# Side-chain replacements in a minibinder against a Shewanella protein

The target is a tetratricopeptide repeat protein from Shewanella.

Target sequence: MKTLPTLIAASLLLASSPMVMADAAENSRYKMVLIEDTPGVDAIQSGDLIEGIELTKSAKHSAIDTYTRNLNLCVGYTKLSQFDVAEKACSDAVRMAVNEETLPSMRMRAYAFNNRGVMKVLANDNIGALEDFRQAAKATKDPIYKQNLTRLEAALNSLETGTL

Starting binder sequence: GLTPEEVAAYRAAYESFASRKPRVLQGKPPPPGAPPDSPEVLAYRRTVYLPPSPEDARLDREEFERWLARKAA

Predicted structure:
């Protein structure tokens, strides 16, 4: 695969107060990463998912590189609960991030594995999600990727012991 | 081996990627039609940009440089 100069390319905050987390299951759910300054990203973030996905898919290569397009489509399709098409976009981003013939980046791997892990949690593939979250946490030391792994491990342990 | 032009292209691609600003989504998206100045819309639109730590940025660049050296050899 030829190396593309089109690799393009930022975070997290959690409230610690129990009262701020009145809807804790939804507000403390797994975090996903979008790449800013790309066609469709603002619509995906605002929840206008159909428009955001369309803008991201139809954008010219001059406006968005293939890795970033797939990364952001992974988020959009995951939020839309279209997990089969999400899996393709997420896995294409992972494939590009781990391909030894392309530009290597710890951050590309972390973003792509993290987002695919979240998609897999929502698609009820907990084993695949654990594997992906472990790869994201291995790729960089940024704590946001370990937070997703720790959350899933805790949820699975609670199911085994009945302490959810 | 790589030509000098190929090396420059790989460096330009890396710098383009390294300049990206990842955005982490905070919570669930607001319902359709929510007022644009509502707290949930403002919180959801607010980018929490956590730049990579200086150590992570350095390690990322070192991985690229090692890869480029191997590819250029």
């Amino acid at each position: 695969m030829k190396t593309l100069p089109t690799l393009i390319a930022a975070s997290l905050l959690l409230a610690s107060s129990p009262m701020v987390m009145a809807d804790a299951a939804e507000n403390s759910r797994y975090k996903m990463v979008l790449i800013e300054d790309t066609p469709g990203v603002d619509a995906i973030q605002s929840g206008d998912l159909i428009e955001g996905i369309e803008l991201t898919k139809s954008a010219k290569h001059s406006a968005i590189d293939t890795y970033t397009r797939n990364l952001n489509l992974c988020v959009g399709y995951t939020k839309l609960s279209q997990f089969d098409v999400a899996e393709k976009a997420c896995s294409d981003a992972v494939r590009m991030a781990v391909n030894e013939e392309t530009l290597p980046s710890m951050r590309m791997r972390a973003y792509a594995f993290n987002n695919r892990g979240v998609m897999k949690v929502l698609a009820n593939d907990n084993i695949g999600a654990l594997e992906d979250f472990r790869q994201a946490a291995k790729a960089t030391k940024d704590p946001i990727y370990k937070q997703n792994l720790t959350r899933l491990e805790a949820a699975l342990n609670s199911l085994e012991t009945g302490t959810l | 081996g790589l030509t000098p032009e190929e090396v420059a292209a790989y460096r330009a691609a890396y710098e383009s990627f390294a300049s990206r600003k990842p955005r982490v989504l905070q919570g669930k998206p607001p319902p359709p039609g929510a007022p644009p100045d509502s707290p949930e819309v403002l919180a959801y639109r607010r980018t929490v940009y956590l730049p990579p730590s200086p150590e992570d940025a350095r390690l990322d660049r070192e991985e690229f440089e090692r890869w480029l050296a191997r590819k250029a050899a």

All structures here are computer models, and the binding effects are predicted from them rather than measured.

## Trial 1

Does Y44→F, in the binder's second helix, leave affinity intact?

No, predicted affinity drops. Y44 rests against target Q45 and S46, whereas the phenylalanine variant cannot be placed reliably. Only the hydroxyl is removed, which suggests that this polar group matters. The starting design remains the running best.

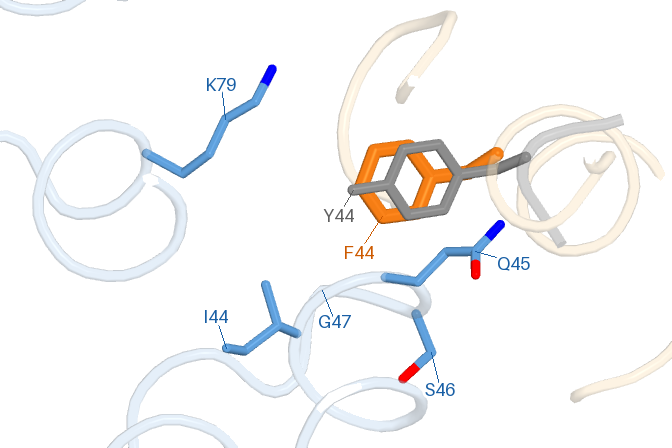
Y44→F near target Q45, S46 and K79, with the old side chain gray, the new one orange and target residues blue. In every panel, a dashed line is a polar contact in that particular model; the description keeps to bonds found in a majority of the models.

## Trial 2

In terms of binding, is A18→S/K28→P an improvement or a regression over the running best?

Neither; it is predicted to perform on par and is not kept. Binder position 18, in the first helix, only grazes target R107 with either side chain. Loop position 28 has no stable contact before or after.

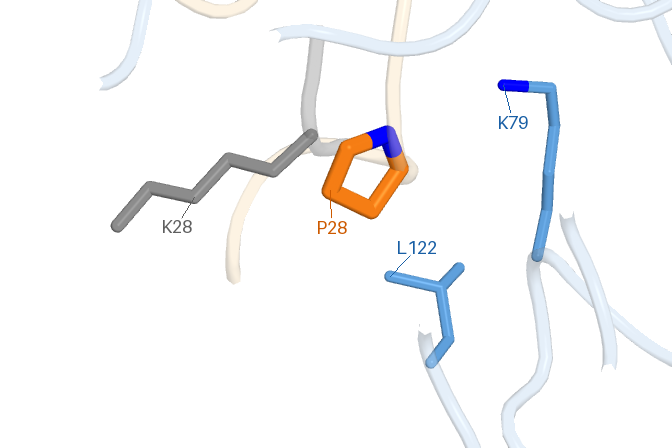
K28→P near target K79 and L122, with the old binder overlaid on the new pose.

## Trial 3

Does the Y44→Q variant gain or lose affinity for the target?

It loses predicted affinity and is dropped. Glutamine gives up tyrosine's packing against target Q45 and S46, and the binder shifts. Since phenylalanine also falls short, this position seems to need the ring and hydroxyl together.

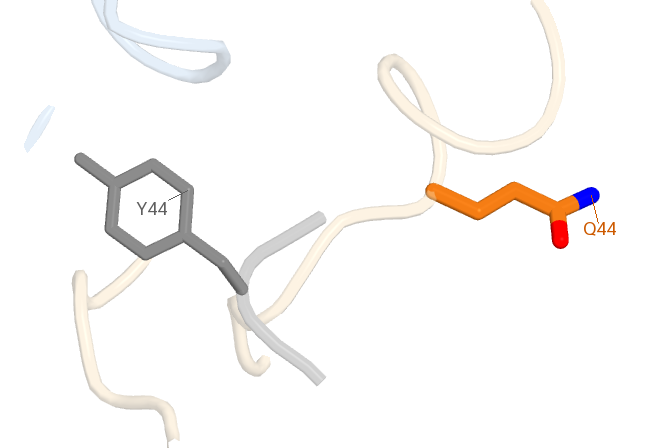
Y44→Q, with the old binder overlaid on the new pose.

## Trial 4

What is the binding outcome of the loop replacements P29→Y/L50→A?

No meaningful shift is predicted, and neither is kept. Binder P29 brushes target G47 and K79, while tyrosine brushes only K79. Binder L50 has no stable contact here, and alanine just reaches target I144. Both positions appear peripheral in this pose.

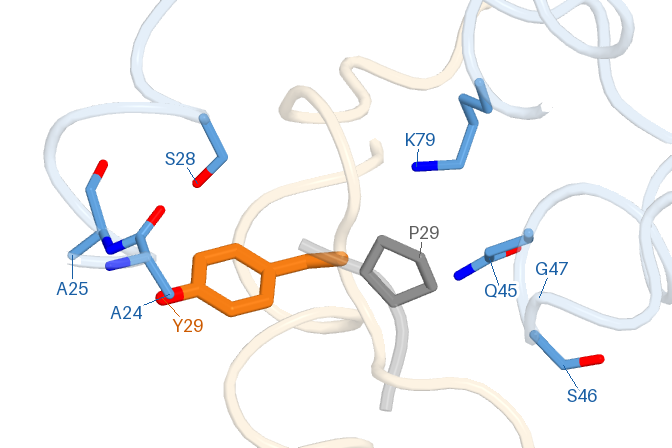
P29→Y near target S28, G47 and K79.

## Trial 5

Is affinity preserved by P22→L, in the binder's strand?

No, predicted affinity drops sharply, so proline stays. P22 lies against target Y111, and with leucine the model finds no dependable binding arrangement. Proline's rigid ring may both fit the tyrosine and shape the strand for backbone pairing with the target.

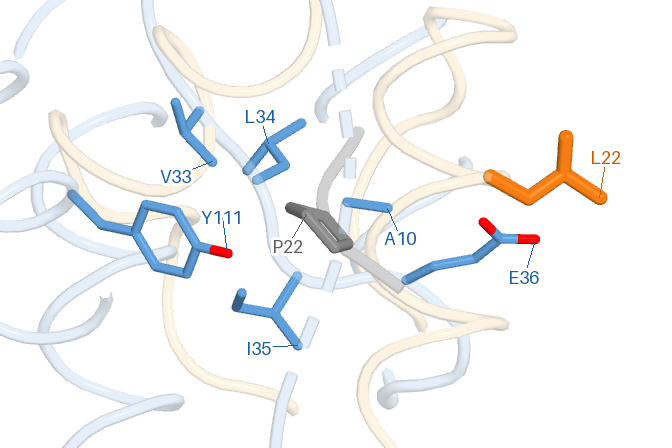
P22→L near target I35 and Y111, with the variant overlaid on the earlier design's pose.

## Trial 6

Is K21→R, just before the binder's strand, an improvement or a regression in binding?

A predicted improvement, and the new running best. Lysine packs against target E36 and shares a backbone hydrogen bond with it. Arginine keeps these contacts and adds salt bridges to target E36 and D37, probably because its broad charged tip spans the acidic pair better. Elsewhere, binder F17 gains contact with target Y111, and binder Q26 with target R29.

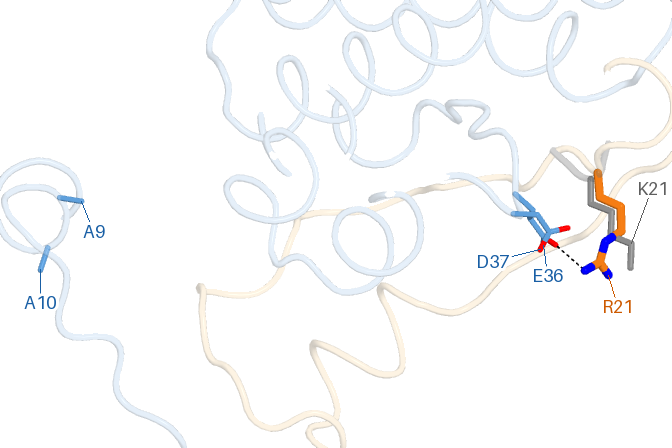
K21→R beside target E36 and D37.

## Trial 7

Does the binder gain or lose affinity with R45→Q/E63→N?

It loses predicted affinity, and the pair is dropped. In the second helix, R45 packs against target Q45 and S46, which glutamine only skims. In the third, E63 has a salt bridge to target R109, a hydrogen bond to the M106 backbone and packing on P104; asparagine merely packs on M106. Either shorter, neutral side chain could be responsible.

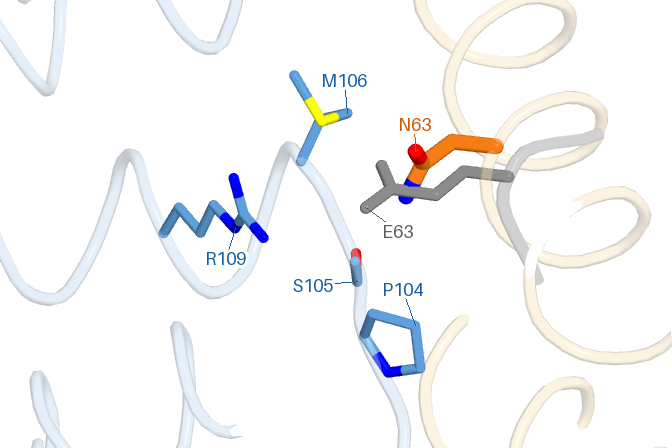
E63→N near target P104, M106 and R109.

## Trial 8

What happens to binding with A34→Y/D60→H?

A large reduction is predicted, so neither is kept. Binder loop position 34 has no lasting contact either way. D60, in the third helix, forms a salt bridge with target R107 and hydrogen bonds to the M106 and R107 backbone. Histidine still touches this patch but loses those bonds, making it the likelier cause, though it is not tested alone.

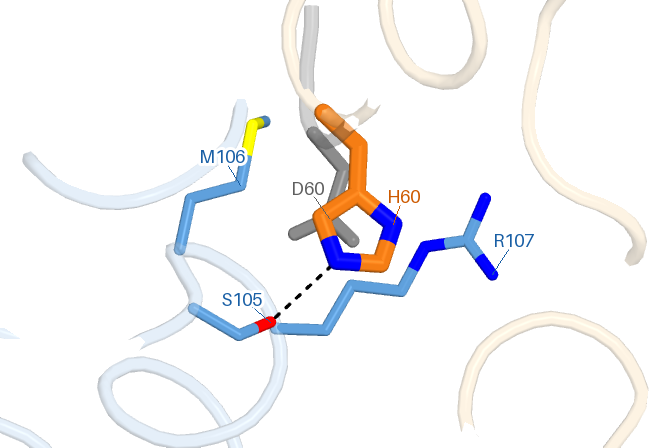
D60→H beside target S105, M106 and R107.

## Trial 9

Does L50→V leave the binder's affinity intact?

No, predicted affinity falls steeply, and leucine stays. In the running best, this loop residue packs against target I144, and valine does too. Binder Q26 loses its hydrogen bond to target R29, but the contacts do not explain so large a drop, especially as alanine is tolerated in trial 4's different setting.

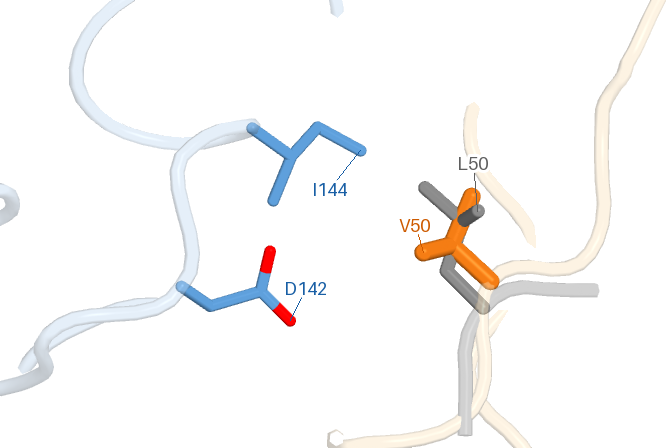
L50→V near target D142 and I144.

## Trial 10

For binding, is P30→G an improvement or a regression over the running best?

A large predicted regression, so proline is retained. Glycine loses this binder loop's packing against target G47. Binder Q26 also lets go of target R29, and binder F17 of target R107. A more flexible loop may unsettle contacts well beyond the replacement.

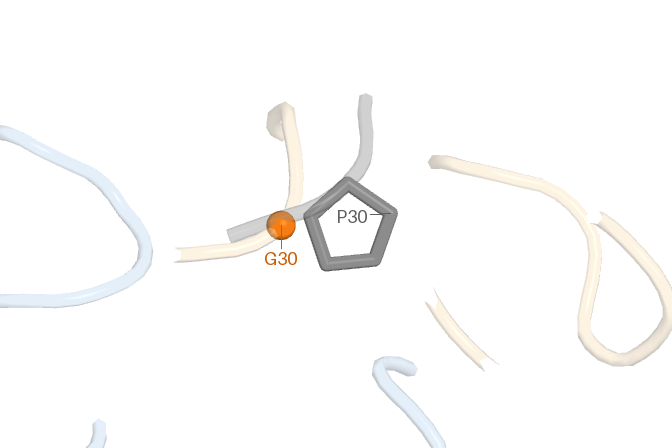
P30→G, with the old binder overlaid on the new pose.

## Trial 11

Does the P52→A/D60→Y variant gain or lose affinity?

It loses heavily in predicted affinity and is discarded. Binder loop residue P52 normally rests on target R107, while D60 grips target S105 through R107. The variant has no reliably modelled position. Losing the compact, charged aspartate would fit trial 8, but losing proline may also contribute.

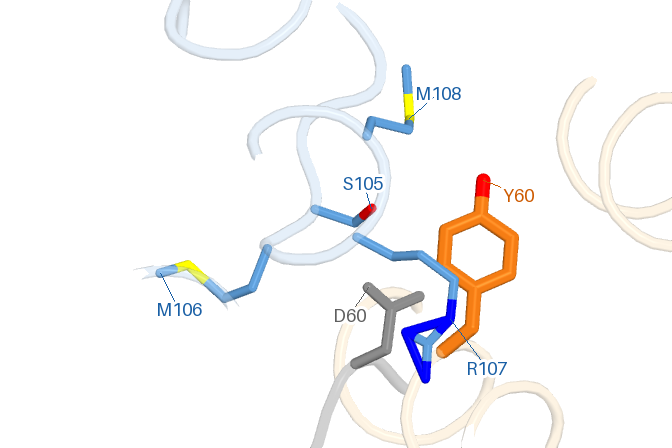
D60→Y near target S105, M106, R107 and M108.

## Trial 12

What is the binding outcome of L25→T/Q26→S, in the binder's strand?

A predicted improvement, and both enter the running best. L25 packs against target L34, Q45 and K79. Threonine keeps the backbone pairing with target M32 and adds hydrogen bonds to Q45 and K79, suggesting that a small polar side chain suits this spot. At binder position 26, serine trades glutamine's contacts with target R29 and K31 for a backbone hydrogen bond to K79. Neither replacement can be credited alone, and the gain comes despite binder R21 losing its salt bridge to target D37.

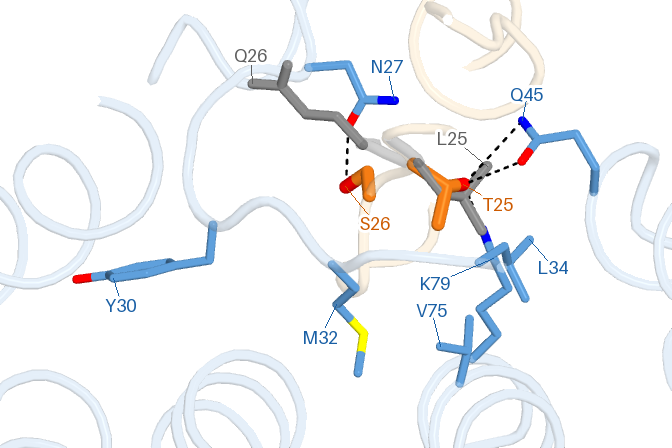
L25→T/Q26→S near target M32, L34, Q45 and K79.

## Trial 13

Does affinity remain intact after R21→E?

No, predicted affinity drops greatly, so arginine stays. Glutamate keeps the backbone hydrogen bond and packing with target E36, but it brings negative charge to an acidic loop, making repulsion a plausible cause. Binder T25 also loses its hydrogen bond to target Q45.

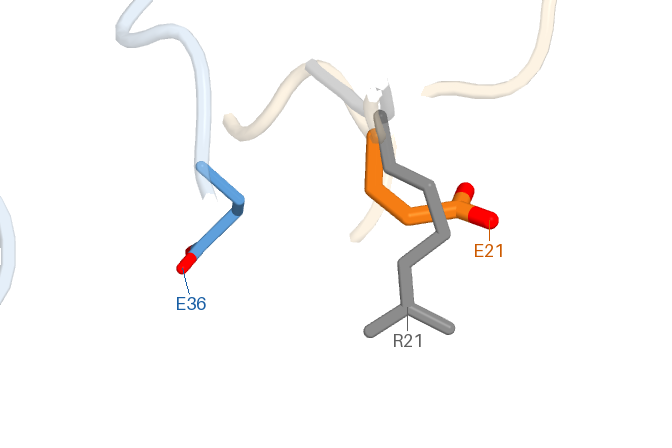
R21→E beside target E36.

## Trial 14

In terms of binding, is K28→A an improvement or a regression?

A predicted improvement, which becomes the running best. This binder loop lysine now lies against target L122, whereas alanine packs on target S28. Binder R23, P30 and Y44 gain packing on target V41, G47 and S46, respectively. A small side chain may help the loop settle. Proline shows no such benefit in trial 2, but it constrains the backbone and comes with another replacement in an earlier design.

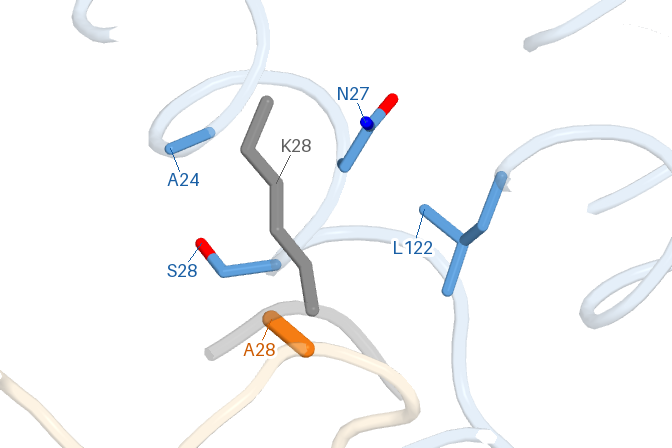
K28→A near target S28 and L122.

## Trial 15

Is affinity gained or lost with K71→R, near the end of the binder's third helix?

Neither; predicted affinity is essentially unchanged, and lysine stays. Both side chains form a salt bridge with target E101, so either positive group seems adequate. Binder W67 loses packing against target T102 and L103 at no evident cost.

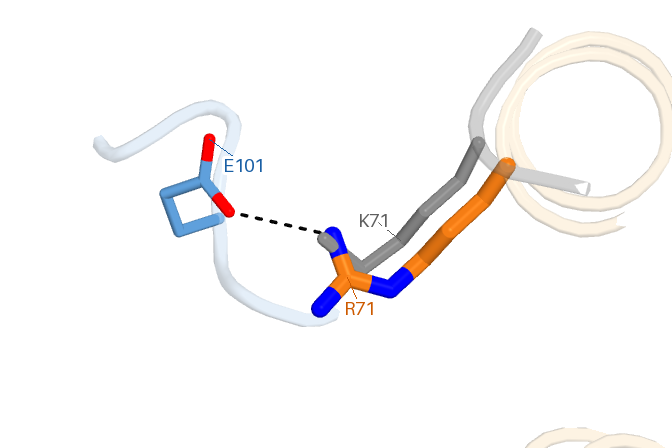
K71→R beside target E101.

## Trial 16

What does L59→K, in the binder's third helix, do to binding?

No meaningful shift is predicted, and leucine stays. Both residues pack against target M106, with lysine's hydrocarbon stem probably standing in for leucine.

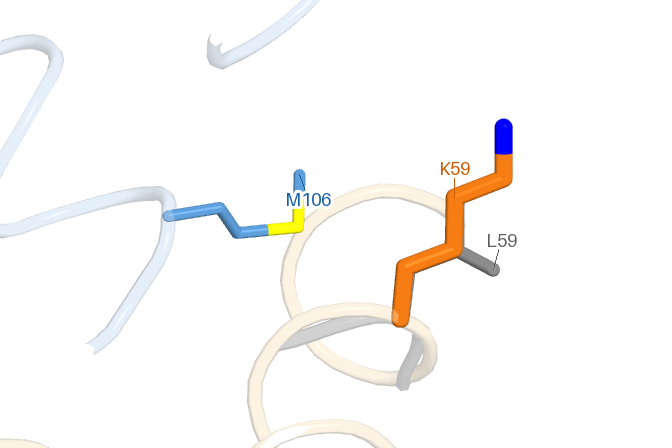
L59→K beside target M106.

## Trial 17

Does R20→F/R21→K leave the binder's affinity intact?

No, predicted affinity drops, and both loop arginines stay. Phenylalanine packs against target I35 and Y67 but forfeits R20's salt bridge to target D65 and hydrogen bond to the A63 backbone. Lysine keeps only the backbone pairing with target E36. Binder R23 also loses its salt bridge to target D42. Weaker charge pairing is a likely explanation, though the two replacements cannot be separated here.

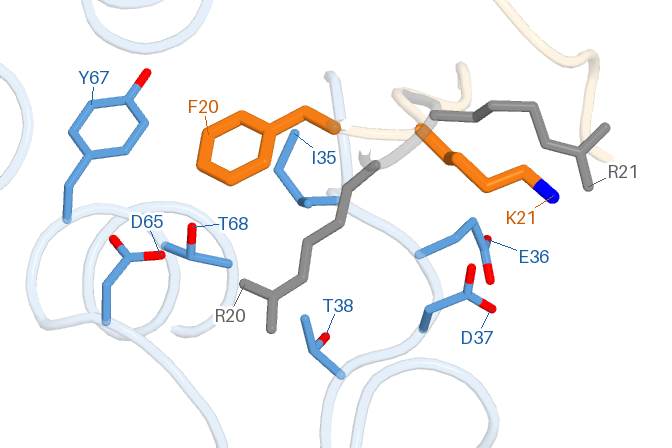
R20→F/R21→K near target I35, E36, D65 and Y67.

## Trial 18

Is W67→T, in the binder's third helix, an improvement or a regression in binding?

Neither; it is predicted to match the running best and is not kept. Tryptophan covers target T102, L103 and P104 and hydrogen-bonds to the E100 backbone, while threonine touches only L103. Binder Y10 and K71 gain packing on target L103 as binder Y14 loses it, a rearrangement that may compensate.

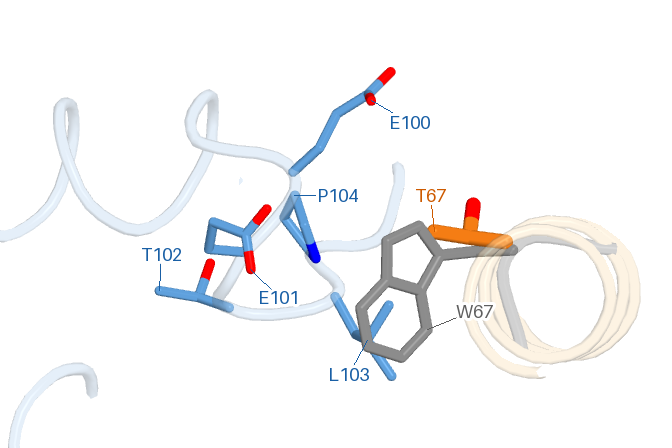
W67→T near target E100, T102, L103 and P104.

## The resulting design

The overall best comes from trial 14 and carries K21→R/L25→T/Q26→S/K28→A. It is predicted to bind far better than the starting design, and its interface is modelled with confidence.

Final binder sequence: GLTPEEVAAYRAAYESFASRRPRVTSGAPPPPGAPPDSPEVLAYRRTVYLPPSPEDARLDREEFERWLARKAA

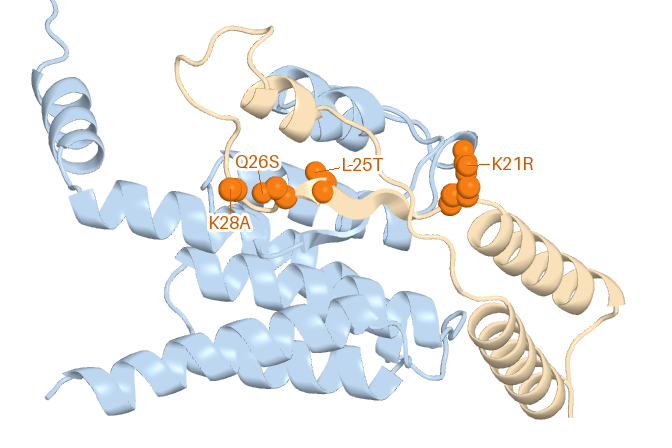
The final complex, with the target pale blue, the binder pale orange and side chains that differ from the start as orange spheres.

## What this target wants from a binder

The predictions favor backbone pairing between binder positions 21 to 25 and target M32, L34 and E36. Along this stretch, binder arginines at 20, 21 and 23 meet the target's acidic D65, E36 and D42. Small polar residues at binder positions 25 and 26 are favored as a pair near target Q45 and K79, followed by alanine at binder position 28.

They also favor keeping binder P22 against target Y111, P30 against G47 and L50 against I144. Binder position 44 does best as tyrosine, which in the final model packs on target S46 and hydrogen-bonds to K79. Binder D60 and E63, facing target S105 through R109, appear to need their acidic side chains, although that evidence comes only from paired replacements. Binder Y14, F17 and F64 supply aromatic packing but are untested, while positions 59, 67 and 71 tolerate the replacements tried.

The predictions argue against negative charge at binder position 21, valine at 50, leucine at 22, glycine at 30, and removing the ring or hydroxyl at 44. They also suggest caution in trading the charges at 20, 45, 60 or 63 for neutral side chains.